# Editing a helical minibinder against a DUF4376 protein

A phenylalanine stands out from a helix of the target, its ring flanked by an arginine one turn away on either side. The target is a DUF4376 domain-containing protein from Rhodospirillales, and the binder is a 78-residue minibinder with two helices. The structures are computed, not measured, so every effect on binding should be read as a prediction.

Target sequence: MPTITKIAKLTSPLRQIRFEAERRITKGIFVNGSPFRCDEVSSQRVGEIVQAFADELIDEDGVRFATAAGVLMTLTSEAQARLIFDAMRHYRQACLAVSAQLQTDPPTVISDDAHWPVPESVTV

Starting binder: GNLTDEEYLQQDDEILAKYMKKFSKNYAKMAKEAAKLFEKDPDLQSPAHQKLRAKYDRKEKKLMAQLDKELAELDARY

This is the structural model for those sequences.
Amino acid sequence: MPTITKIAKLTSPLRQIRFEAERRITKGIFVNGSPFRCDEVSSQRVGEIVQAFADELIDEDGVRFATAAGVLMTLTSEAQARLIFDAMRHYRQACLAVSAQLQTDPPTVISDDAHWPVPESVTV
Amino acid sequence: GNLTDEEYLQQDDEILAKYMKKFSKNYAKMAKEAAKLFEKDPDLQSPAHQKLRAKYDRKEKKLMAQLDKELAELDARY
């Protein structure tokens, strides 16, 4: 049984696991081979594009957006935007699920790629 | 080791915050270089883009090793 230092020793690995999940979510997925962040702001922005297509506010020229690398892309349909949005949510949820699992029994090497989801790749 | 629980957790938080900034800066530098390269080489799978990503992957792995080292040194002081 742990002693007076128990809480600090148990808490530090949990903080490190949550940090690692956030680091991976921020690096994100790949869209047309370019890195694309899955953080809250990025997810919200793509969700707004999906909604704008659904509301028919985007004409035939589409909407432009930039990946994390500054690569400009054009989306011309709700289906394209939704493909990206769904992949972002899936990857984020997978990372958070791994984070929750690891927090129940923290591994020695938290950053080992074998613990974590492989980033998705979307082509549009 | 002579750190209190509070000192340990505070230093743990400080180390993690420092490295989140370093990872973010490394990623931002890669993004700037990739944007400039894209202007003259729009093939994201070209050898030049692959080389650029590999450069920053190596820098990221160095940051991960430094983070692991600092966390291990903190544990040793505790």
């Amino acid at each position: 049984m742990p002693t007076i230092t128990k809480i600090a020793k148990l808490t530090s690995p949990l903080r490190q696991i949550r940090f690692e999940a956030e680091r991976r979510i921020t690096k994100g997925i790949f869209v047309n081979g370019s890195p694309f962040r899955c953080d809250e702001v990025s997810s919200q922005r793509v969700g707004e594009i999906v909604q704008a297509f659904a509301d028919e506010l985007i004409d035939e020229d589409g909407v432009r957006f930039a990946t994390a690398a500054g690569v400009l892309m054009t989306l011309t349909s709700e289906a394209q935007a939704r493909l990206i949005f769904d992949a972002m949510r899936h990857y984020r949820q997978a990372c958070l699920a791994v984070s929750a699992q690891l927090q129940t029994d923290p591994p020695t090497v938290i950053s080992d790629d074998a613990h974590w989801p492989v980033p998705e790749s979307v082509t549009v | 080791g002579n750190l209190t629980d509070e000192e340990y957790l505070q230093q743990d938080d400080e180390i993690l915050a420092k490295y989140m900034k370093k990872f973010s800066k490394n990623y931002a530098k890669m993004a700037k270089e990739a944007a400039k390269l894209f202007e003259k080489d729009p093939d994201l799978q070209s050898p030049a883009h692959q080389k650029l990503r590999a450069k920053y992957d190596r820098k990221e792995k160095k940051l991960m090793a430094q983070l692991d080292k600092e966390l291990a040194e903190l544990d040793a002081r505790y």

That phenylalanine is target F19, and the arginines are R15 and R23. The binder's first helix runs along this surface from target A8 to K27, then continues toward P35 and V71. Its second helix reaches target Q16, F19, R23 and K27. Each step edits the template, meaning the best design so far, and is judged against it.

## Step 1: E60Y

Binder E60, on the second helix, forms salt bridges with target R23 and K27. Replacing it with tyrosine is predicted to destabilize the complex, so the template stays. The variant has no reliable pose to inspect, but a neutral ring presumably cannot substitute for a carboxylate between two positive charges.

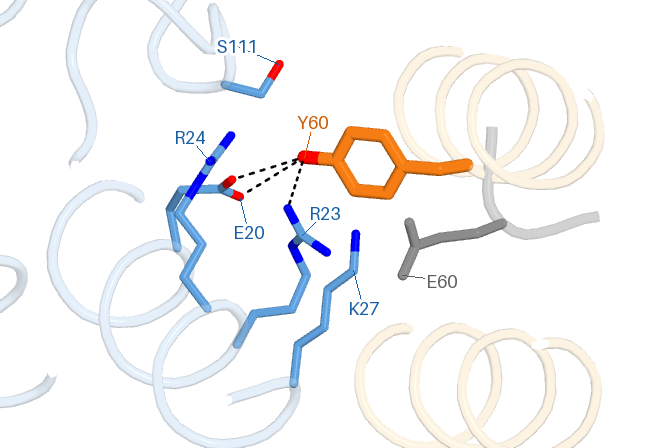
E60Y, with the old side chain in gray, the new one in orange, and target residues including R23 and K27 in blue. The close-ups each come from a single predicted structure, whose polar contacts are dashed; the text counts only contacts that most of the models share.

## Step 2: M20Y

Binder M20, on the first helix, lies against target F19, E22 and R23. With tyrosine here, predicted affinity is lower, and methionine is kept. The binder's placement becomes uncertain. A flexible methionine may simply fit among these side chains more easily than a rigid ring.

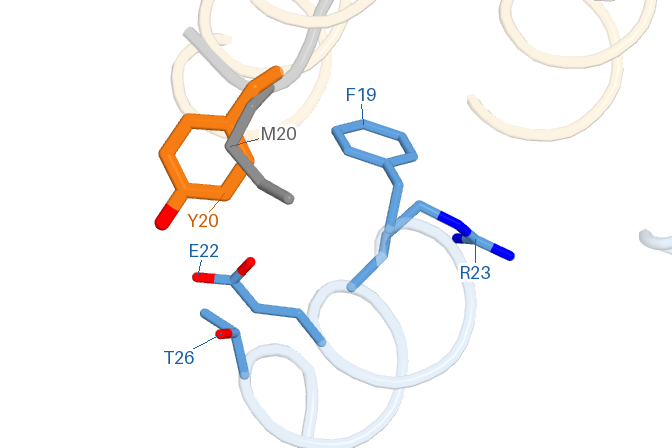
M20Y beside target F19, E22, R23 and T26.

## Step 3: Y19V

Binder Y19, on the first helix, only grazes target F19. The change to valine is a predicted gain and enters the template. Valine packs against that ring, while binder F23 leaves target F19 for T26 and K27, and binder Y8 picks up target K9. Removing the bulky tyrosine may let the helix settle differently, so the new valine contact need not be the cause.

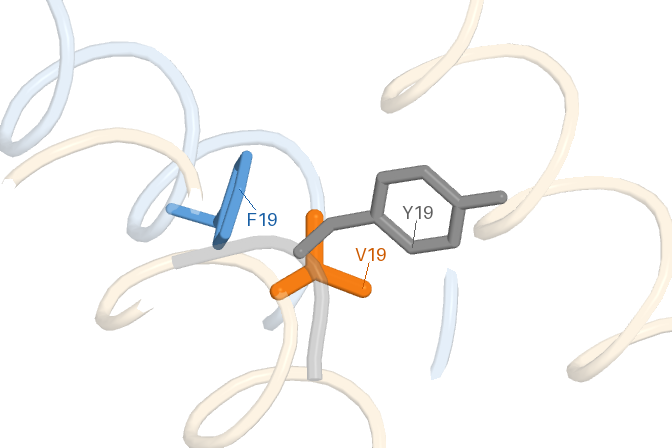
Y19V next to target F19.

## Step 4: L16Y

Binder L16, on the first helix, sits between target R15 and F19. Tyrosine is predicted to be strongly deleterious and is dropped. No dependable pose emerges; the likeliest reading is that a space suited to leucine cannot take a longer ring with a polar tip.

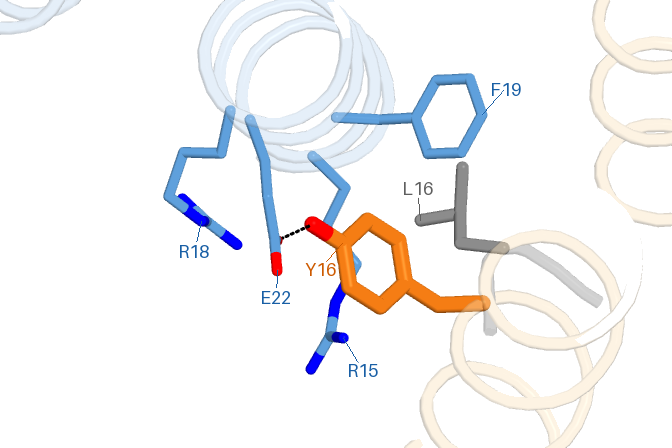
L16Y with target R15, R18, F19 and E22.

## Step 5: Y78W

The binder's terminal residue, Y78, rests on target A8. The tryptophan variant ranks worse, leaving the template unchanged. The indole lies against target K6 instead, and binder L9 loses its backbone hydrogen bond to target R15. The larger ring may disturb the seating of this end of the binder.

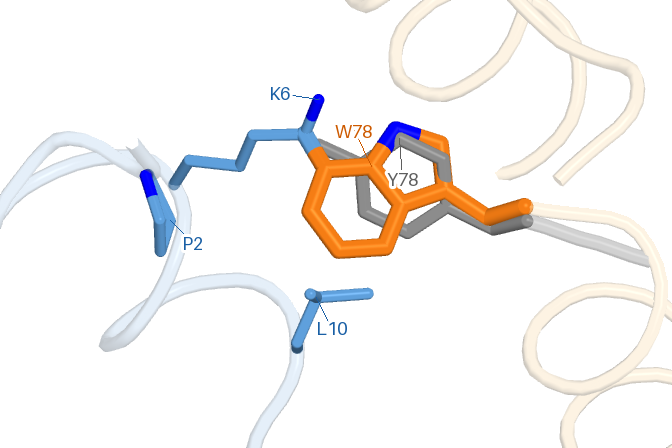
Y78W near target P2, K6 and L10, with the old binder superimposed on the new pose.

## Step 6: F23A

Binder F23, on the first helix, covers target R23, T26 and K27. Cutting it back to alanine brings a large predicted loss, so the ring stays. The variant cannot be placed with confidence. A methyl group probably leaves bare the aliphatic parts of those side chains, which the ring had buried.

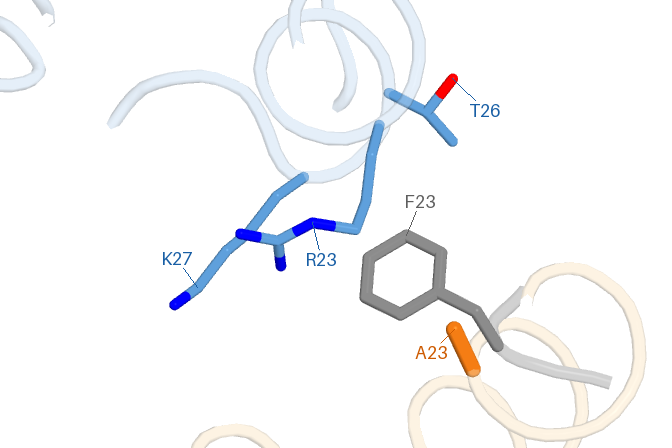
F23A opposite target R23, T26 and K27.

## Step 7: Y8P

Early in the first helix, binder Y8 contacts target A8 and K9. Proline is predicted to destabilize the complex and is not retained. It touches target K6, and binder L44 gains target S34, but binder D5 and Y78 both lose target A8. Proline removes both the ring and a backbone amide hydrogen, and either could loosen this end of the interface.

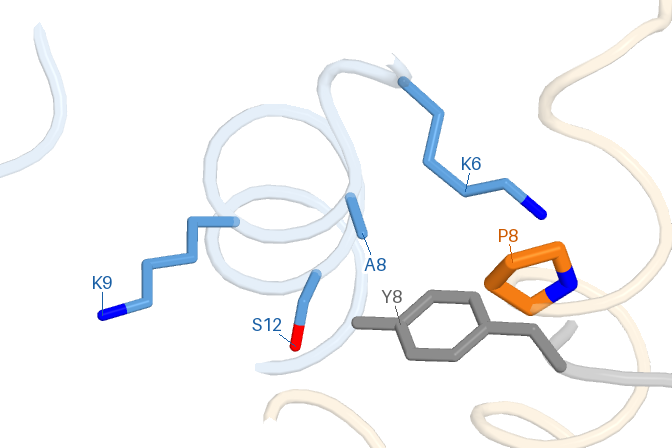
Y8P among target K6, A8, K9 and S12.

## Step 8: D12L

In the current template, binder D12 on the first helix makes a hydrogen bond to target S12 and a salt bridge with R15. With leucine in its place, predicted affinity is much higher, and D12L joins Y19V in the template.

Leucine packs against the same two target residues, while binder Y8 and D75 lose contact with target K9. Aspartate must shed water to enter an interface, and its polar bonds may not repay that cost. Leucine can instead bury nonpolar surface against the serine and the arginine's long stem.

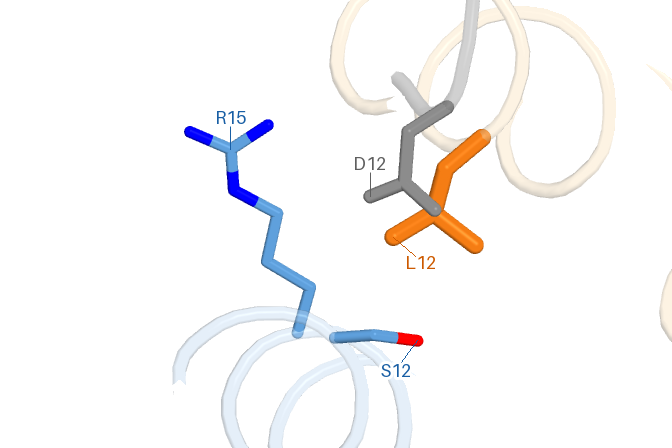
D12L facing target S12 and R15.

## Step 9: Q66K

Binder Q66, on the second helix, has no persistent contact with the target. Lysine is predicted to be neutral, and glutamine remains. The lysine finds no partner either, which probably explains why the added charge matters so little.

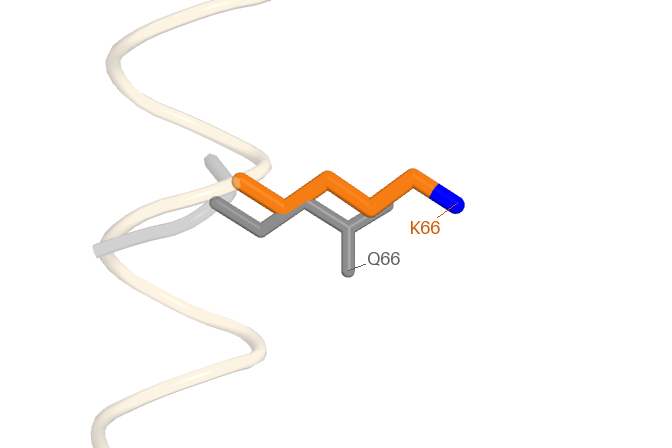
Q66K, with no target residue near enough to be drawn.

## Step 10: V19N

Binder V19, introduced in step 3, leans on target F19. Changing it to asparagine is predicted to stabilize the complex greatly, and the template now carries D12L+Y19N relative to the start.

Asparagine hardly reaches the ring, and the binder shifts. Binder D5 gains a hydrogen bond to the backbone of target I7, and binder S24 gains one to target R37. Binder F23 returns to target F19 from T26 and K27, while binder Y27 loses its bond to the backbone of target K27. Across tyrosine, valine and asparagine, direct packing does not track the ranking. The benefit may come from the new seating, though the contacts do not show why asparagine favors it.

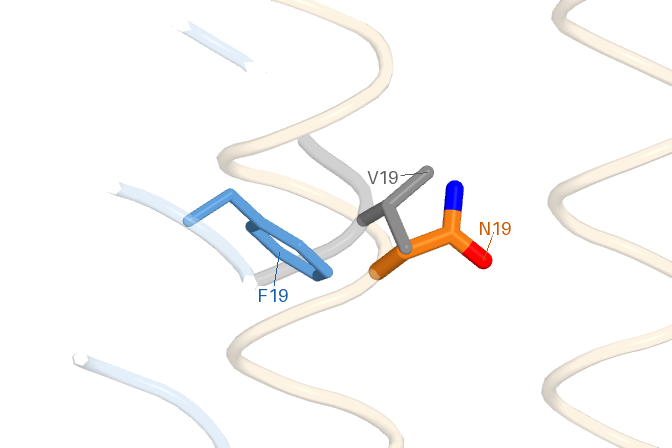
V19N alongside target F19.

## Step 11: L16P

Binder L16 still spans target R15 and F19 in the shifted pose. The proline variant ranks far worse and is discarded. It yields no trustworthy pose, but proline likely distorts the helix as well as removing leucine's packing. Together with L16Y, this suggests a need for leucine's particular shape.

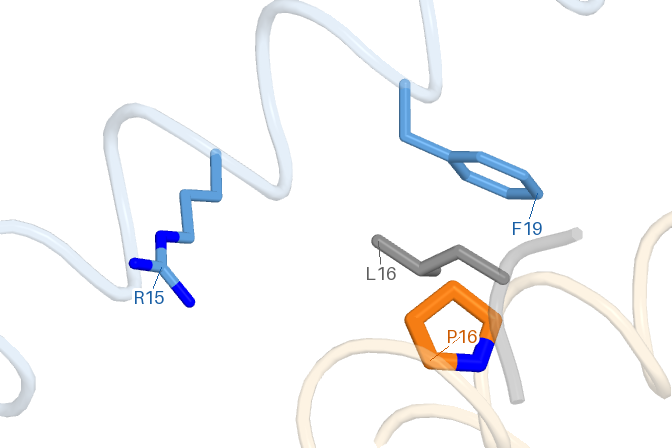
L16P with target R15 and F19.

## Step 12: L9D

Binder L9, on the first helix, packs against target A8, T11 and R15. Aspartate leaves predicted affinity about the same, and the template keeps leucine. The new side chain only brushes target A8 and R15. Binder D13 and L16 lose their packing against target R15, while binder L71 gains target Q16. Leucine's contacts here appear dispensable, or their loss is offset elsewhere.

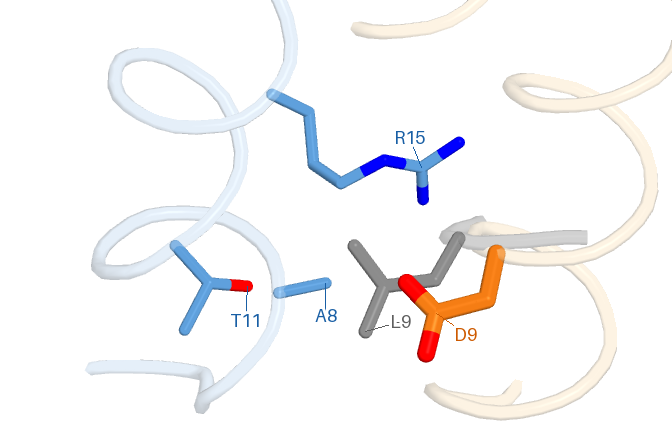
L9D near target A8, T11 and R15.

## Step 13: E60Y

The edit from step 1 now falls on the newer template, where binder E60 still pairs with target R23 and K27. The result is a large predicted loss, and glutamate stays.

Tyrosine packs against both residues but cannot form salt bridges. The binder moves: its N19 hydrogen-bonds to target R23, and its F23 regains target T26 and K27. Meanwhile binder D5 loses its bond to target I7, and binder D13 and L16 no longer pack against target R15. The new contacts apparently do not make up for the missing charge and the altered seating.

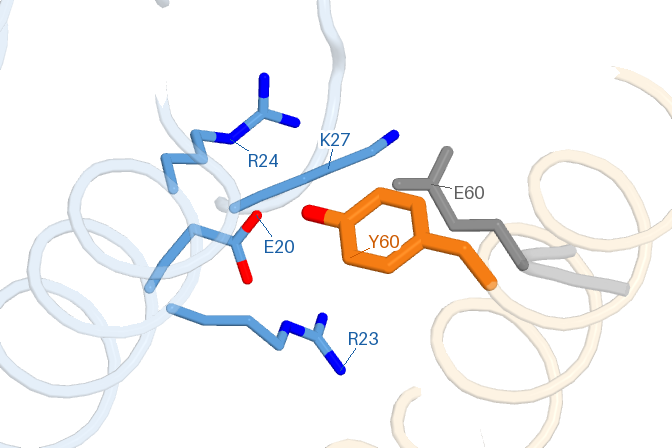
E60Y beside target E20, R23, R24 and K27.

## Step 14: E60V

Valine now replaces binder E60, the partner of target R23 and K27. Predicted affinity is far lower, so the template stands. Valine scarcely reaches target R23, and the hydrogen bonds from binder D5 and S24 disappear. Since both a large and a small neutral residue fare badly, charge is probably what counts, although valine is also a poor helix former.

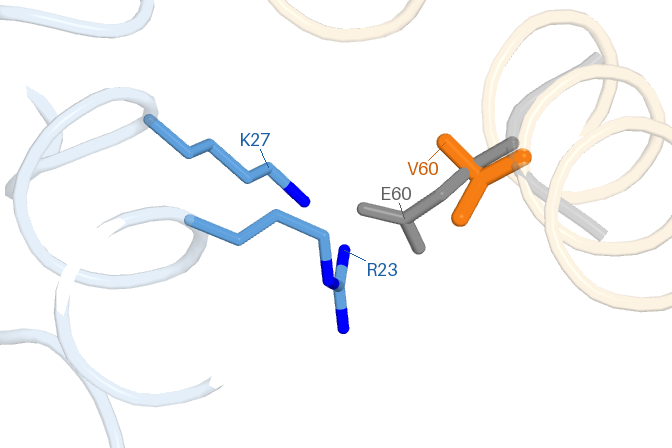
E60V opposite target R23 and K27.

## Step 15: L9Y

Binder L9, lying against target A8, T11 and R15, becomes tyrosine. The variant ranks about level with the template and is not adopted. Tyrosine keeps those contacts and adds hydrogen bonds to target T11 and the backbone of I7, while binder L71 gains target Q16. However, binder D5 loses its own bond to target I7, and binder D13 its packing against target R15. This looks like an even trade at a position that also tolerates aspartate.

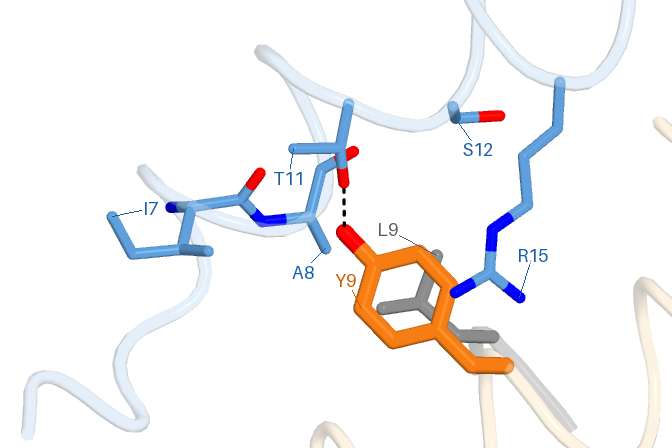
L9Y with target I7, A8, T11, S12 and R15.

## Step 16: D57Y

Binder D57, on the second helix, makes only glancing contact with target K27. Tyrosine brings no appreciable predicted gain or loss, so aspartate remains. The ring makes no lasting contact, suggesting that this position is peripheral despite lying only a turn from binder E60.

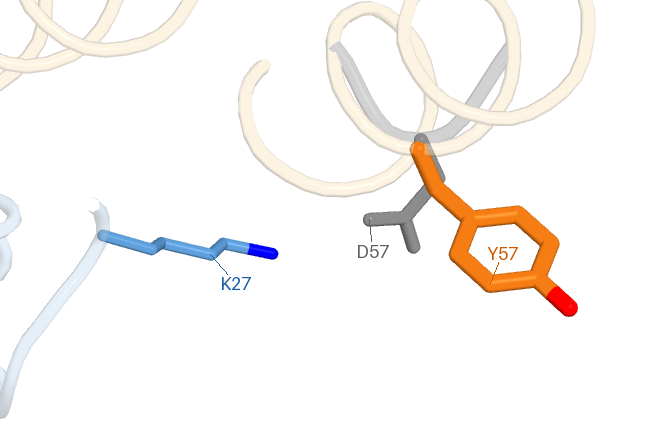
D57Y near target K27.

## Step 17: L12A

Binder L12, introduced in step 8, lies against target S12 and R15. Alanine is predicted to be strongly deleterious, and leucine is kept.

Alanine has no steady hold on the target, and the pose changes. Binder Y27 bonds to the backbone of target K27, and binder F38 and L44 gain target V71 and S34, respectively. The hydrogen bonds from binder D5 and S24 are lost, as is the contact of binder L9 with target T11. The predicted benefit of D12L therefore seems to depend on filling this space, beyond merely removing a charge.

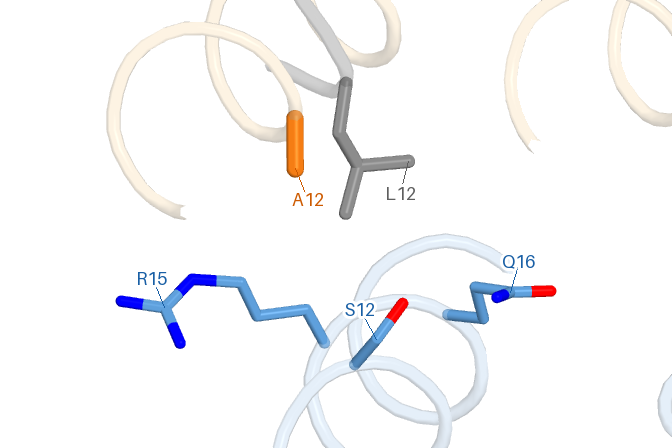
L12A with target S12, R15 and Q16.

## The resulting design: D12L+Y19N

The best design is the template from step 10. Its predicted affinity is far higher than that of the starting binder, and its interface is modeled with confidence.

Final binder: GNLTDEEYLQQLDEILAKNMKKFSKNYAKMAKEAAKLFEKDPDLQSPAHQKLRAKYDRKEKKLMAQLDKELAELDARY

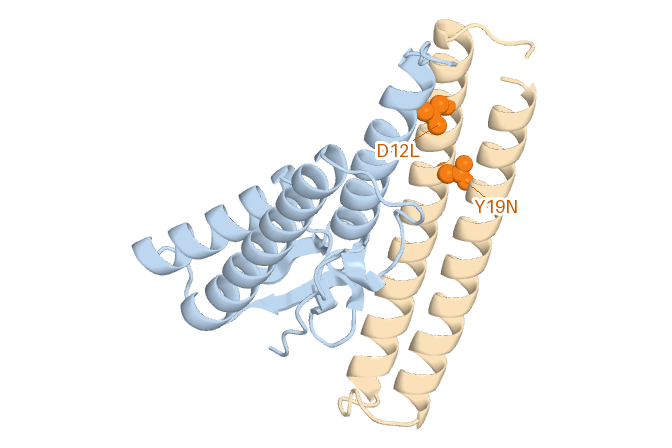
The whole final complex, with the target in pale blue, the binder in pale orange, and the side chains changed by D12L+Y19N as orange spheres.

## What this target wants from a binder

The predictions favor a nonpolar stripe on the binder's first helix, formed by L12, L16, M20 and F23, laid along target S12, R15, F19 and R23. Shape matters along it: leucine is preferred to aspartate or alanine at binder position 12, leucine and methionine to tyrosine at 16 and 20, and phenylalanine to alanine at 23. On the second helix they favor an acidic side chain, binder E60, paired with target R23 and K27. A nearby arginine thus calls for packing at one position and for charge at another.

At the edge of the stripe, binder position 19 ranks best with asparagine, despite little direct contact. Binder positions 9, 57 and 66 accept the edits tried without predicted benefit. The predictions argue against proline at binder positions 8 and 16, tryptophan at 78, shrinking or crowding the nonpolar stripe, and removing the negative charge at 60.